# Tuning an antibody against a Parcubacteria HIT domain-containing protein

The target, a HIT domain-containing protein from the Parcubacteria group: MKDCIFCKIIAGEVPSEKAHHEDERIVSFPDAHPVQPGHTLVVPAKHYQWFWELPDDLANDLFKVARTLARSLKEKTGADYIQLSIVGKDVPHVHLHLIPRFTKDNPPAV

The starting antibody Fv: VH: QVQLVQSGAEVKKPGSSVKVSCKASGGSFVRLAIHWVRQAPGQGLEWIGRIVAIYDDINYNQKFKGRATITADKSTSTAYMELSSLRSEDTAVYYCARFKYGVDSVEAYWGQGTLVTVSS VL: QIQLTQSPSSLSASVGDRVTITCSASSSINYLYWYQQKPGKAPKAWIYYNNKLESGVPSRFSGSGSGTDYTLTISSLQPEDFATYYCQQYENSLMTFGGGTKVEIK

Predicted starting complex, target first:
Amino acid sequence: MKDCIFCKIIAGEVPSEKAHHEDERIVSFPDAHPVQPGHTLVVPAKHYQWFWELPDDLANDLFKVARTLARSLKEKTGADYIQLSIVGKDVPHVHLHLIPRFTKDNPPAV
Amino acid sequence: QVQLVQSGAEVKKPGSSVKVSCKASGGSFVRLAIHWVRQAPGQGLEWIGRIVAIYDDINYNQKFKGRATITADKSTSTAYMELSSLRSEDTAVYYCARFKYGVDSVEAYWGQGTLVTVSS
Amino acid sequence: QIQLTQSPSSLSASVGDRVTITCSASSSINYLYWYQQKPGKAPKAWIYYNNKLESGVPSRFSGSGSGTDYTLTISSLQPEDFATYYCQQYENSLMTFGGGTKVEIK
């Protein structure tokens, strides 16, 4: 999509950090405004606005990639756990947040 | 190890069309943009347009809109640029190129170029 | 479409001279890129994001500027530096190049 910053990042058209994961359908890169060091986004290459609009196979594979990256991220950062969030309000392109968390953190209550 | 391999040189008559191919290997063909740039003899670089195949998202330089058609064949990892209504001033080397904008470098990969000569 | 006006179109200078090439954009841009091209070859990425040197580019090269006005400077011209230099921008996925500056050695 022409006006989507994530589409531009995935196409390599704007400055972005080197991908943590990169295949034809899924790209992962650091959040530009991290909540914590290591805050990582997992993003479908195709533009879908909301997570319920994803095809089933892509949704399943996004979750698989997110789980694999979360294990690596926990080990590398020493986090106590990894928070997974899908918000989507700021950028209308599906992106899974992986956020390293420590027990003294106070993330928003659900 | 991104490689862009273009079709061979062509000689064309005014009023005809030319279609140049660009076969990509290394990196993602469907996800990453493929650009077309030309350079007439002794002249500067001129951007024609680019395609992002996964979205079929095509942008053209306004100068070439209506004459240039950029397409992609995902099954062969090949991009095409067709220029119609050729004139002598369209004589140029036509490049395909891939630009990947990273924070620590811009990875610029160019095809070998395709000389298109338009003469009567 | 954002036009880039490059100046001068050509220049001659002696080895050791300080050389400055300017590039003006018709409207404000975030990032300007510079390419070096030698005869018969495809352009090489040279300076990116206004002022960052690509790997292997000698430190005598520098880039500066913001908004609409940008420069490429060679602090002490060497024989291998004579080439044509192009500025380039890519705002909104619409690319333009400057007209180029041919640098010749006297």

The site consisted mostly of loops, running from the target's N-terminus through a short helix to Glu24, with Val27 and Ala45 to His47 alongside. Target Glu13 was held by VH Arg50, VL Tyr90 and VL Ser93, while target Glu22 paired with VH Arg31 and VH Lys100. CDR-H3 lay along target Gly12 to Glu17.

Antibody residues are marked VH or VL and numbered sequentially along each chain; unmarked residues belong to the target. The baseline means the best design so far. All structures and binding effects were computed rather than measured, and may be mistaken.

## Round 1

VH Tyr55Asp with VH Tyr101Asp gave a predicted loss. VH Tyr55 had rested against Cys7 and Lys46 and hydrogen-bonded to the Ala45 backbone. VH Tyr101 had covered Gly12 to Val14, with main-chain hydrogen bonds to Gly12 and Ser16. The variant could not be placed reliably, but trading two rings for short carboxylates probably sacrificed packing and added negative charge near an acid-rich surface.

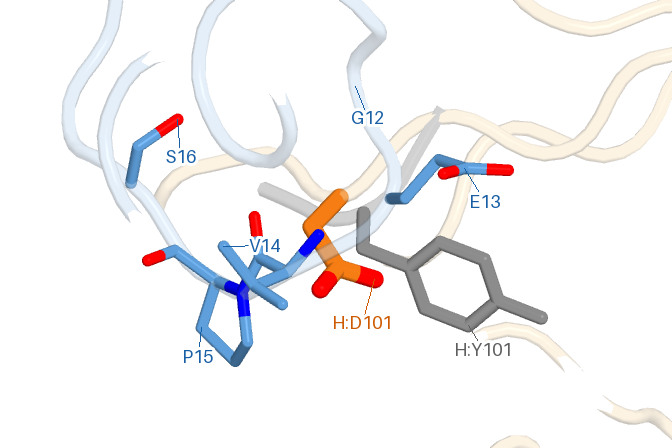
VH Tyr101Asp laid onto the baseline pose near Gly12 to Ser16, with the old side chain gray, the new one orange and target residues blue. Throughout, dashed lines are the polar contacts of just the one model drawn; the text follows the consensus of the predictions, so the two can differ.

## Round 2

VH Leu32Tyr and VL Tyr90Asn were together expected to hurt. The leucine had touched Ala11, and VL Tyr90 had both packed against Glu13 and hydrogen-bonded to it. No dependable pose emerged. The new ring may have crowded Ala11, or asparagine may have fallen short of Glu13.

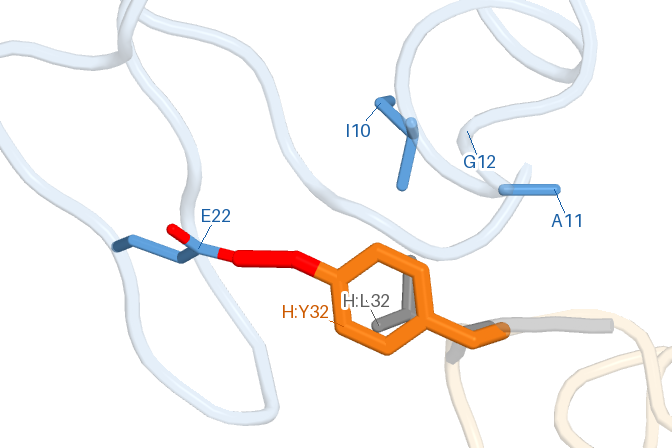
VH Leu32Tyr beside target Ile10, Ala11, Gly12 and Glu22.

## Round 3

VL Ser93Arg produced a predicted loss. Serine had hydrogen-bonded to Glu13, a partner that arginine could also suit in principle. With the variant's placement uncertain, the contacts did not explain the result.

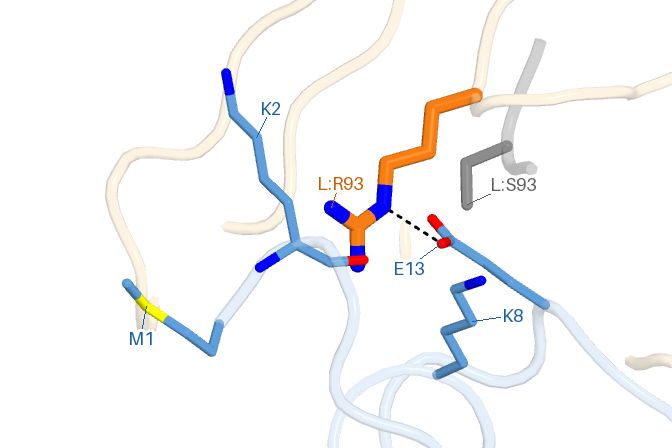
VL Ser93Arg with target Met1, Lys2, Lys8 and Glu13.

## Round 4

VH Lys100Arg was expected to help and entered the baseline. The salt bridge to Glu22 persisted, and VH Val30 gained packing against Glu24. Arginine reaches farther than lysine and spreads its charge over a flat guanidinium group, which may have met the carboxylate with better geometry.

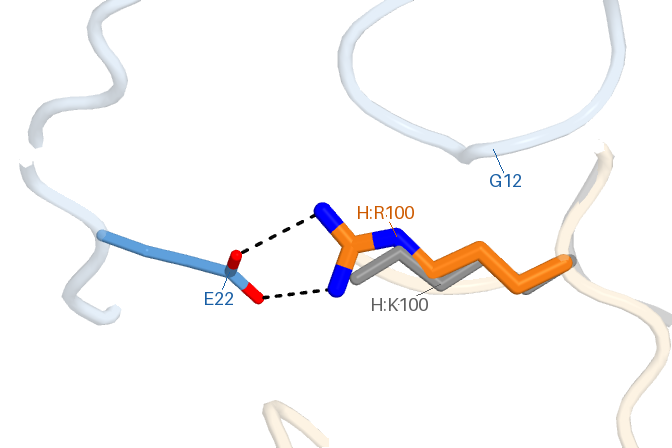
VH Lys100Arg with target Gly12 and Glu22.

## Round 5

VH Arg50Tyr caused a large predicted loss. This CDR-H2 arginine had formed a salt bridge with Glu13, and the variant had no trustworthy pose. Tyrosine can donate a hydrogen bond but carries no positive charge, so the lost charge pairing was a likely cause.

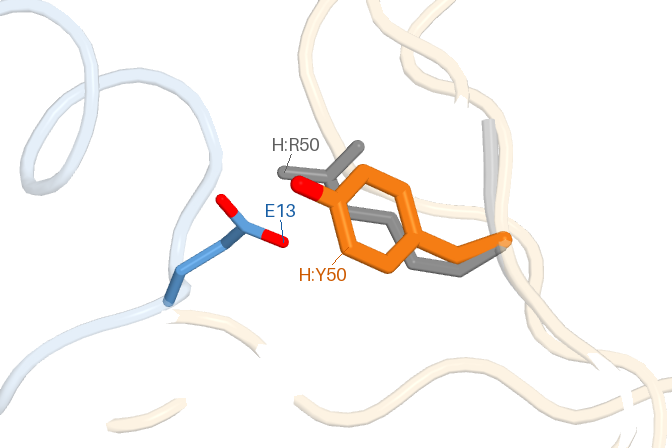
VH Arg50Tyr laid onto the baseline pose beside target Glu13.

## Round 6

VH Val30Arg, VH Leu32Thr, VH Arg50Lys and VH Tyr101Ser were jointly expected to hurt badly. The original residues had contacted Glu24, Ala11, Glu13 and the loop beginning at Gly12, respectively. Small polar replacements for leucine and tyrosine plausibly gave up packing, but without a reliable pose, no one substitution could be blamed.

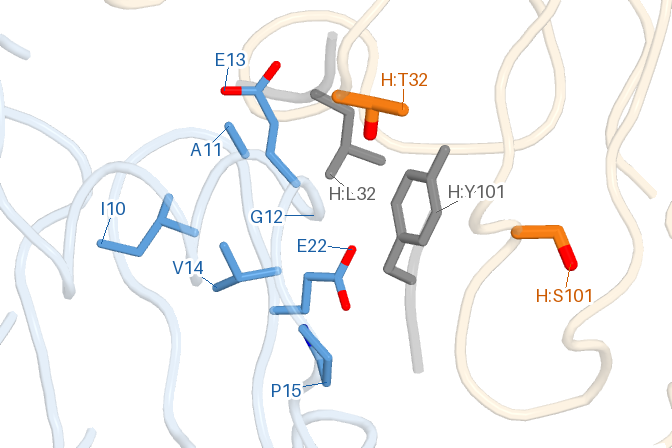
VH Tyr101Ser and VH Leu32Thr laid onto the baseline pose near target Ile10 to Pro15.

## Round 7

VH Gly102Phe with VL Tyr31Arg brought a large predicted gain, and both were carried forward. The CDR-H3 glycine had only grazed Ser16, whereas phenylalanine lay against Lys18. VL Arg31 preserved the tyrosine's contact with Pro15, which VH Tyr101 and VH Val103 now also reached. An aromatic ring can bury lysine's hydrocarbon stem, an appealing explanation, although neither substitution was tested alone.

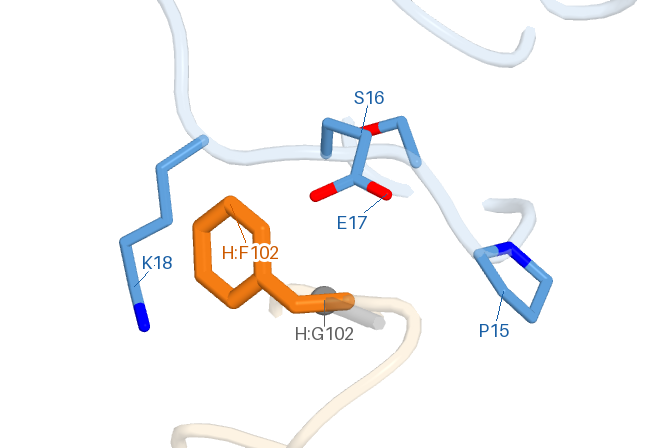
VH Gly102Phe beside target Pro15 to Lys18.

## Round 8

A large predicted loss followed VH Tyr55Asn and VH Ser105Asp. The tyrosine had packed against Cys7, Lys46 and His47 and hydrogen-bonded to the Ala45 and His47 backbones; the serine had merely brushed Lys18. The antibody now sat differently, with VH Asn55 meeting target Gly78, Asp80 and Phe102, and VH Asp105 pairing with Lys76. These new contacts apparently could not replace the original arrangement.

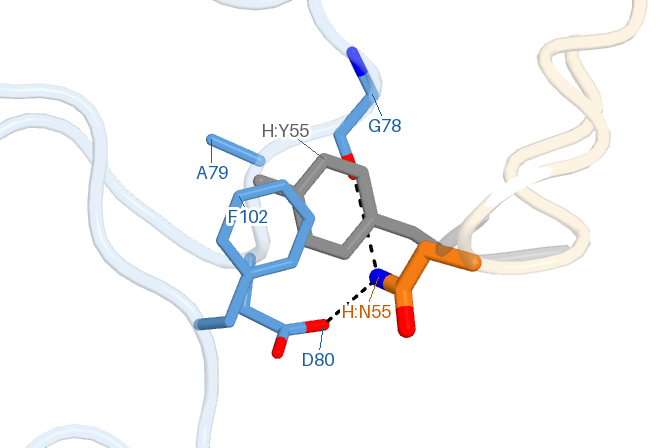
VH Tyr55Asn near target Gly78, Asp80 and Phe102, with the old binder laid onto the new pose.

## Round 9

VH Arg31Asp plus VH Val103Lys was expected to hurt severely. VH Arg31 had made a salt bridge to Glu22, hydrogen-bonded to the Ile10 and Asp23 backbones, and packed against residues including Val27 and Ala45. VH Val103 had lain along Pro15 to Glu17. No convincing pose resulted; charge reversal beside Glu22 was a plausible but unisolated cause.

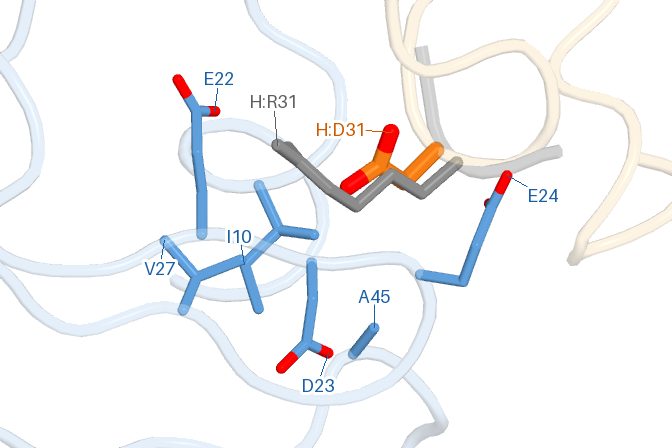
VH Arg31Asp laid onto the baseline pose among target Ile10, Glu22, Asp23, Val27 and Ala45.

## Round 10

Combining VH Arg100Asn with VL Arg31Leu gave a large predicted loss. Asparagine gave up the Glu22 salt bridge and scarcely reached Gly12, while leucine still touched Pro15. The pose shifted, and VH Tyr55 lost its Ala45 hydrogen bond and its packing against Lys46 and His47. The missing salt bridge seemed the likelier trigger.

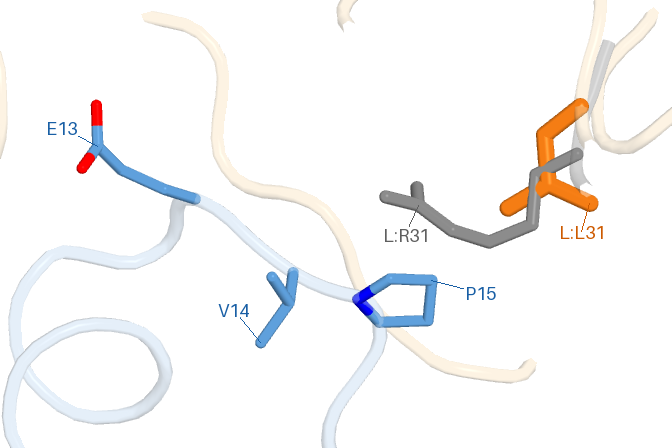
VL Arg31Leu beside target Glu13, Val14 and Pro15.

## Round 11

VH Arg31Leu, VH Leu32Val, VH Ile54Leu and VH Asp57Arg led to a steep predicted loss, with no reliable placement. Leucine could not reproduce the polar bonds of VH Arg31, and VH Asp57 had been salt-bridged to Lys2, which arginine might repel. The conservative substitutions may also have disturbed packing at Ala11, Ala45 and Lys46.

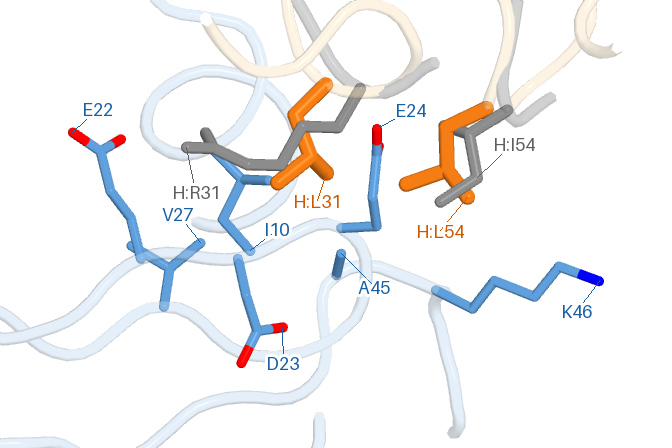
VH Arg31Leu and VH Ile54Leu laid onto the baseline pose near target Ile10, Glu22, Ala45 and Lys46.

## Round 12

VL Tyr90Lys was expected to hurt greatly. Tyrosine had offered Glu13 both packing and a hydrogen bond. Lysine bonded only to its backbone and formed no salt bridge. VL Ser93 also lost its bond to Glu13, and VH Tyr101 its contact with Pro15. The ring probably supported this cluster in a way that a flexible cation could not.

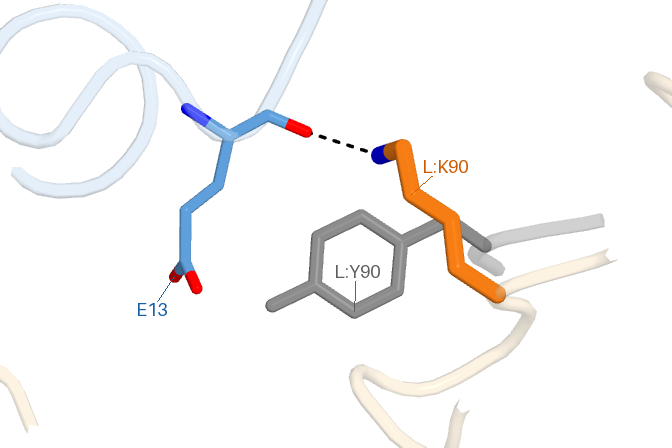
VL Tyr90Lys beside target Glu13.

## Round 13

VH Arg31Tyr with VH Ala33Val yielded a large predicted loss and an uncertain pose. Tyrosine removed the charge that had paired with Glu22. VH Ala33 had sat against Glu13 with a main-chain hydrogen bond to Ala11, a close approach that branched valine may have obstructed.

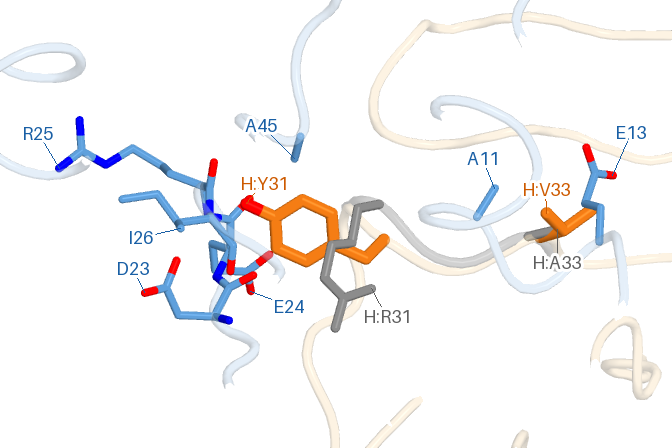
VH Arg31Tyr and VH Ala33Val laid onto the baseline pose near target Ala11, Glu13, Asp23 and Glu24.

## Round 14

VL Ser93Arg, tried on the updated baseline, left predicted binding about the same and was not kept. Serine's hydrogen bond to Glu13 became a salt bridge, and arginine also bonded to the Met1 and Lys2 backbones and packed against Lys2 and Lys8. VH Tyr55 lost its Ala45 hydrogen bond, perhaps offsetting those additions. The contrast with round 3 suggested that this substitution depended on its surroundings.

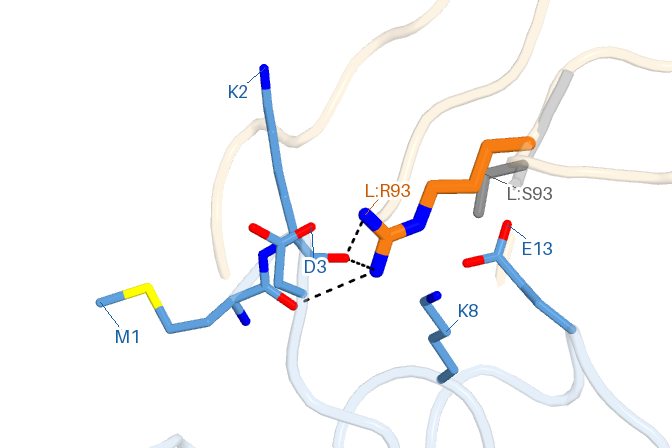
VL Ser93Arg with target Met1 to Asp3, Lys8 and Glu13.

## Round 15

VH Ala33His and VH Phe102Tyr were expected to hurt substantially, and no firm pose was found. Histidine may have been too bulky beside Ala11 and Glu13, as suspected for valine. A penalty from adding a hydroxyl to the ring that had met Lys18 could not be excluded.

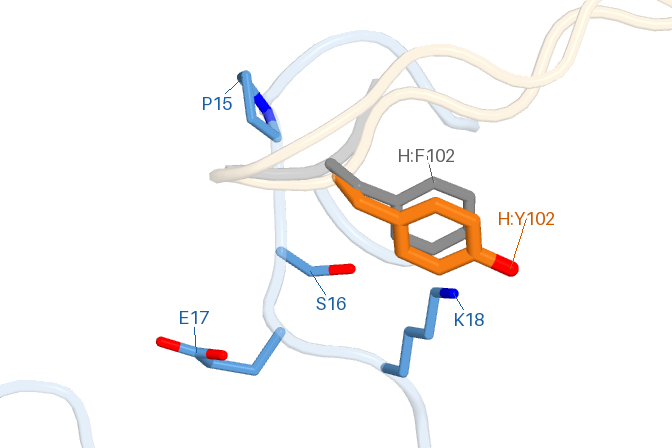
VH Phe102Tyr beside target Pro15 to Lys18.

## Round 16

VH Phe99Ile, VH Val103Lys, VL Arg31Ile and VL Ser93Arg together gave a predicted gain and were all kept. VH Ile99, like the phenylalanine, hardly touched Gly12. VH Lys103 retained packing at Pro15 and Ser16 and the main-chain bond to Ser16, but lost Glu17. VL Ile31 stayed against Pro15. VL Arg93 exchanged the Glu13 hydrogen bond for one to the Lys2 backbone and packed against both residues.

Elsewhere, VH Arg31 moved its packing from Glu22 to Glu24 and bonded to the latter through its own backbone. Like charges also drew close: VL Arg93 to Lys8, and VH Asp57 to Glu13. These mixed changes did not single out a cause for the gain.

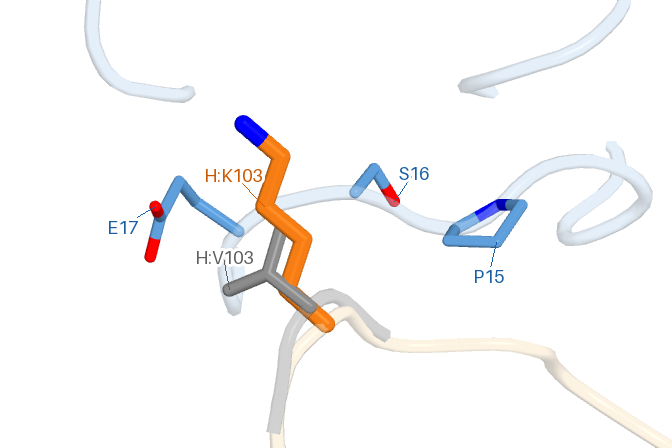
VH Val103Lys beside target Pro15, Ser16 and Glu17.

## The resulting design

The best design overall came from round 16: VH: QVQLVQSGAEVKKPGSSVKVSCKASGGSFVRLAIHWVRQAPGQGLEWIGRIVAIYDDINYNQKFKGRATITADKSTSTAYMELSSLRSEDTAVYYCARIRYFKDSVEAYWGQGTLVTVSS VL: QIQLTQSPSSLSASVGDRVTITCSASSSINILYWYQQKPGKAPKAWIYYNNKLESGVPSRFSGSGSGTDYTLTISSLQPEDFATYYCQQYENRLMTFGGGTKVEIK

It carried VH Phe99Ile, VH Lys100Arg, VH Gly102Phe, VH Val103Lys, VL Tyr31Ile and VL Ser93Arg. Its predicted gain over the start was large, and its confidently modelled interface also included a salt bridge from VH Asp104 to Lys18.

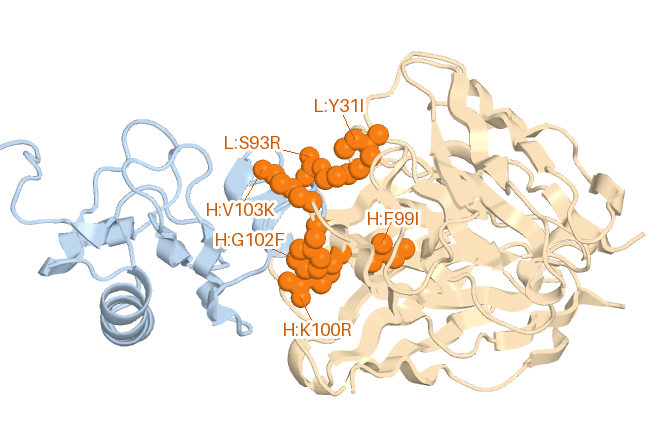
The final complex, with the target pale blue, the binder pale orange and side chains that differ from the start as orange spheres.

## What this target wants

The predictions favored arginines facing the target's glutamates: VH Arg50 at Glu13, and VH Arg100 and VH Arg31 at Glu22. They also favored aromatic packing, with VL Tyr90 on Glu13, VH Tyr55 near Cys7 and Lys46, VH Tyr101 along Glu13 and Pro15, and VH Phe102 on Lys18. Single substitutions supported VH Arg50, VH Arg100 and VL Tyr90; the rest were inferred from combinations.

The preferred designs kept a hydrophobic VH Leu32 and a small VH Ala33 beside Ala11. VL position 31 and VH position 103 held their main contacts with different side chains, and VL position 93 depended on context. On this predicted evidence, the changes to avoid were removing the glutamate-facing arginines, replacing interface tyrosines with small polar residues, enlarging VH Ala33, and trading the VL Tyr90 ring for a positive charge.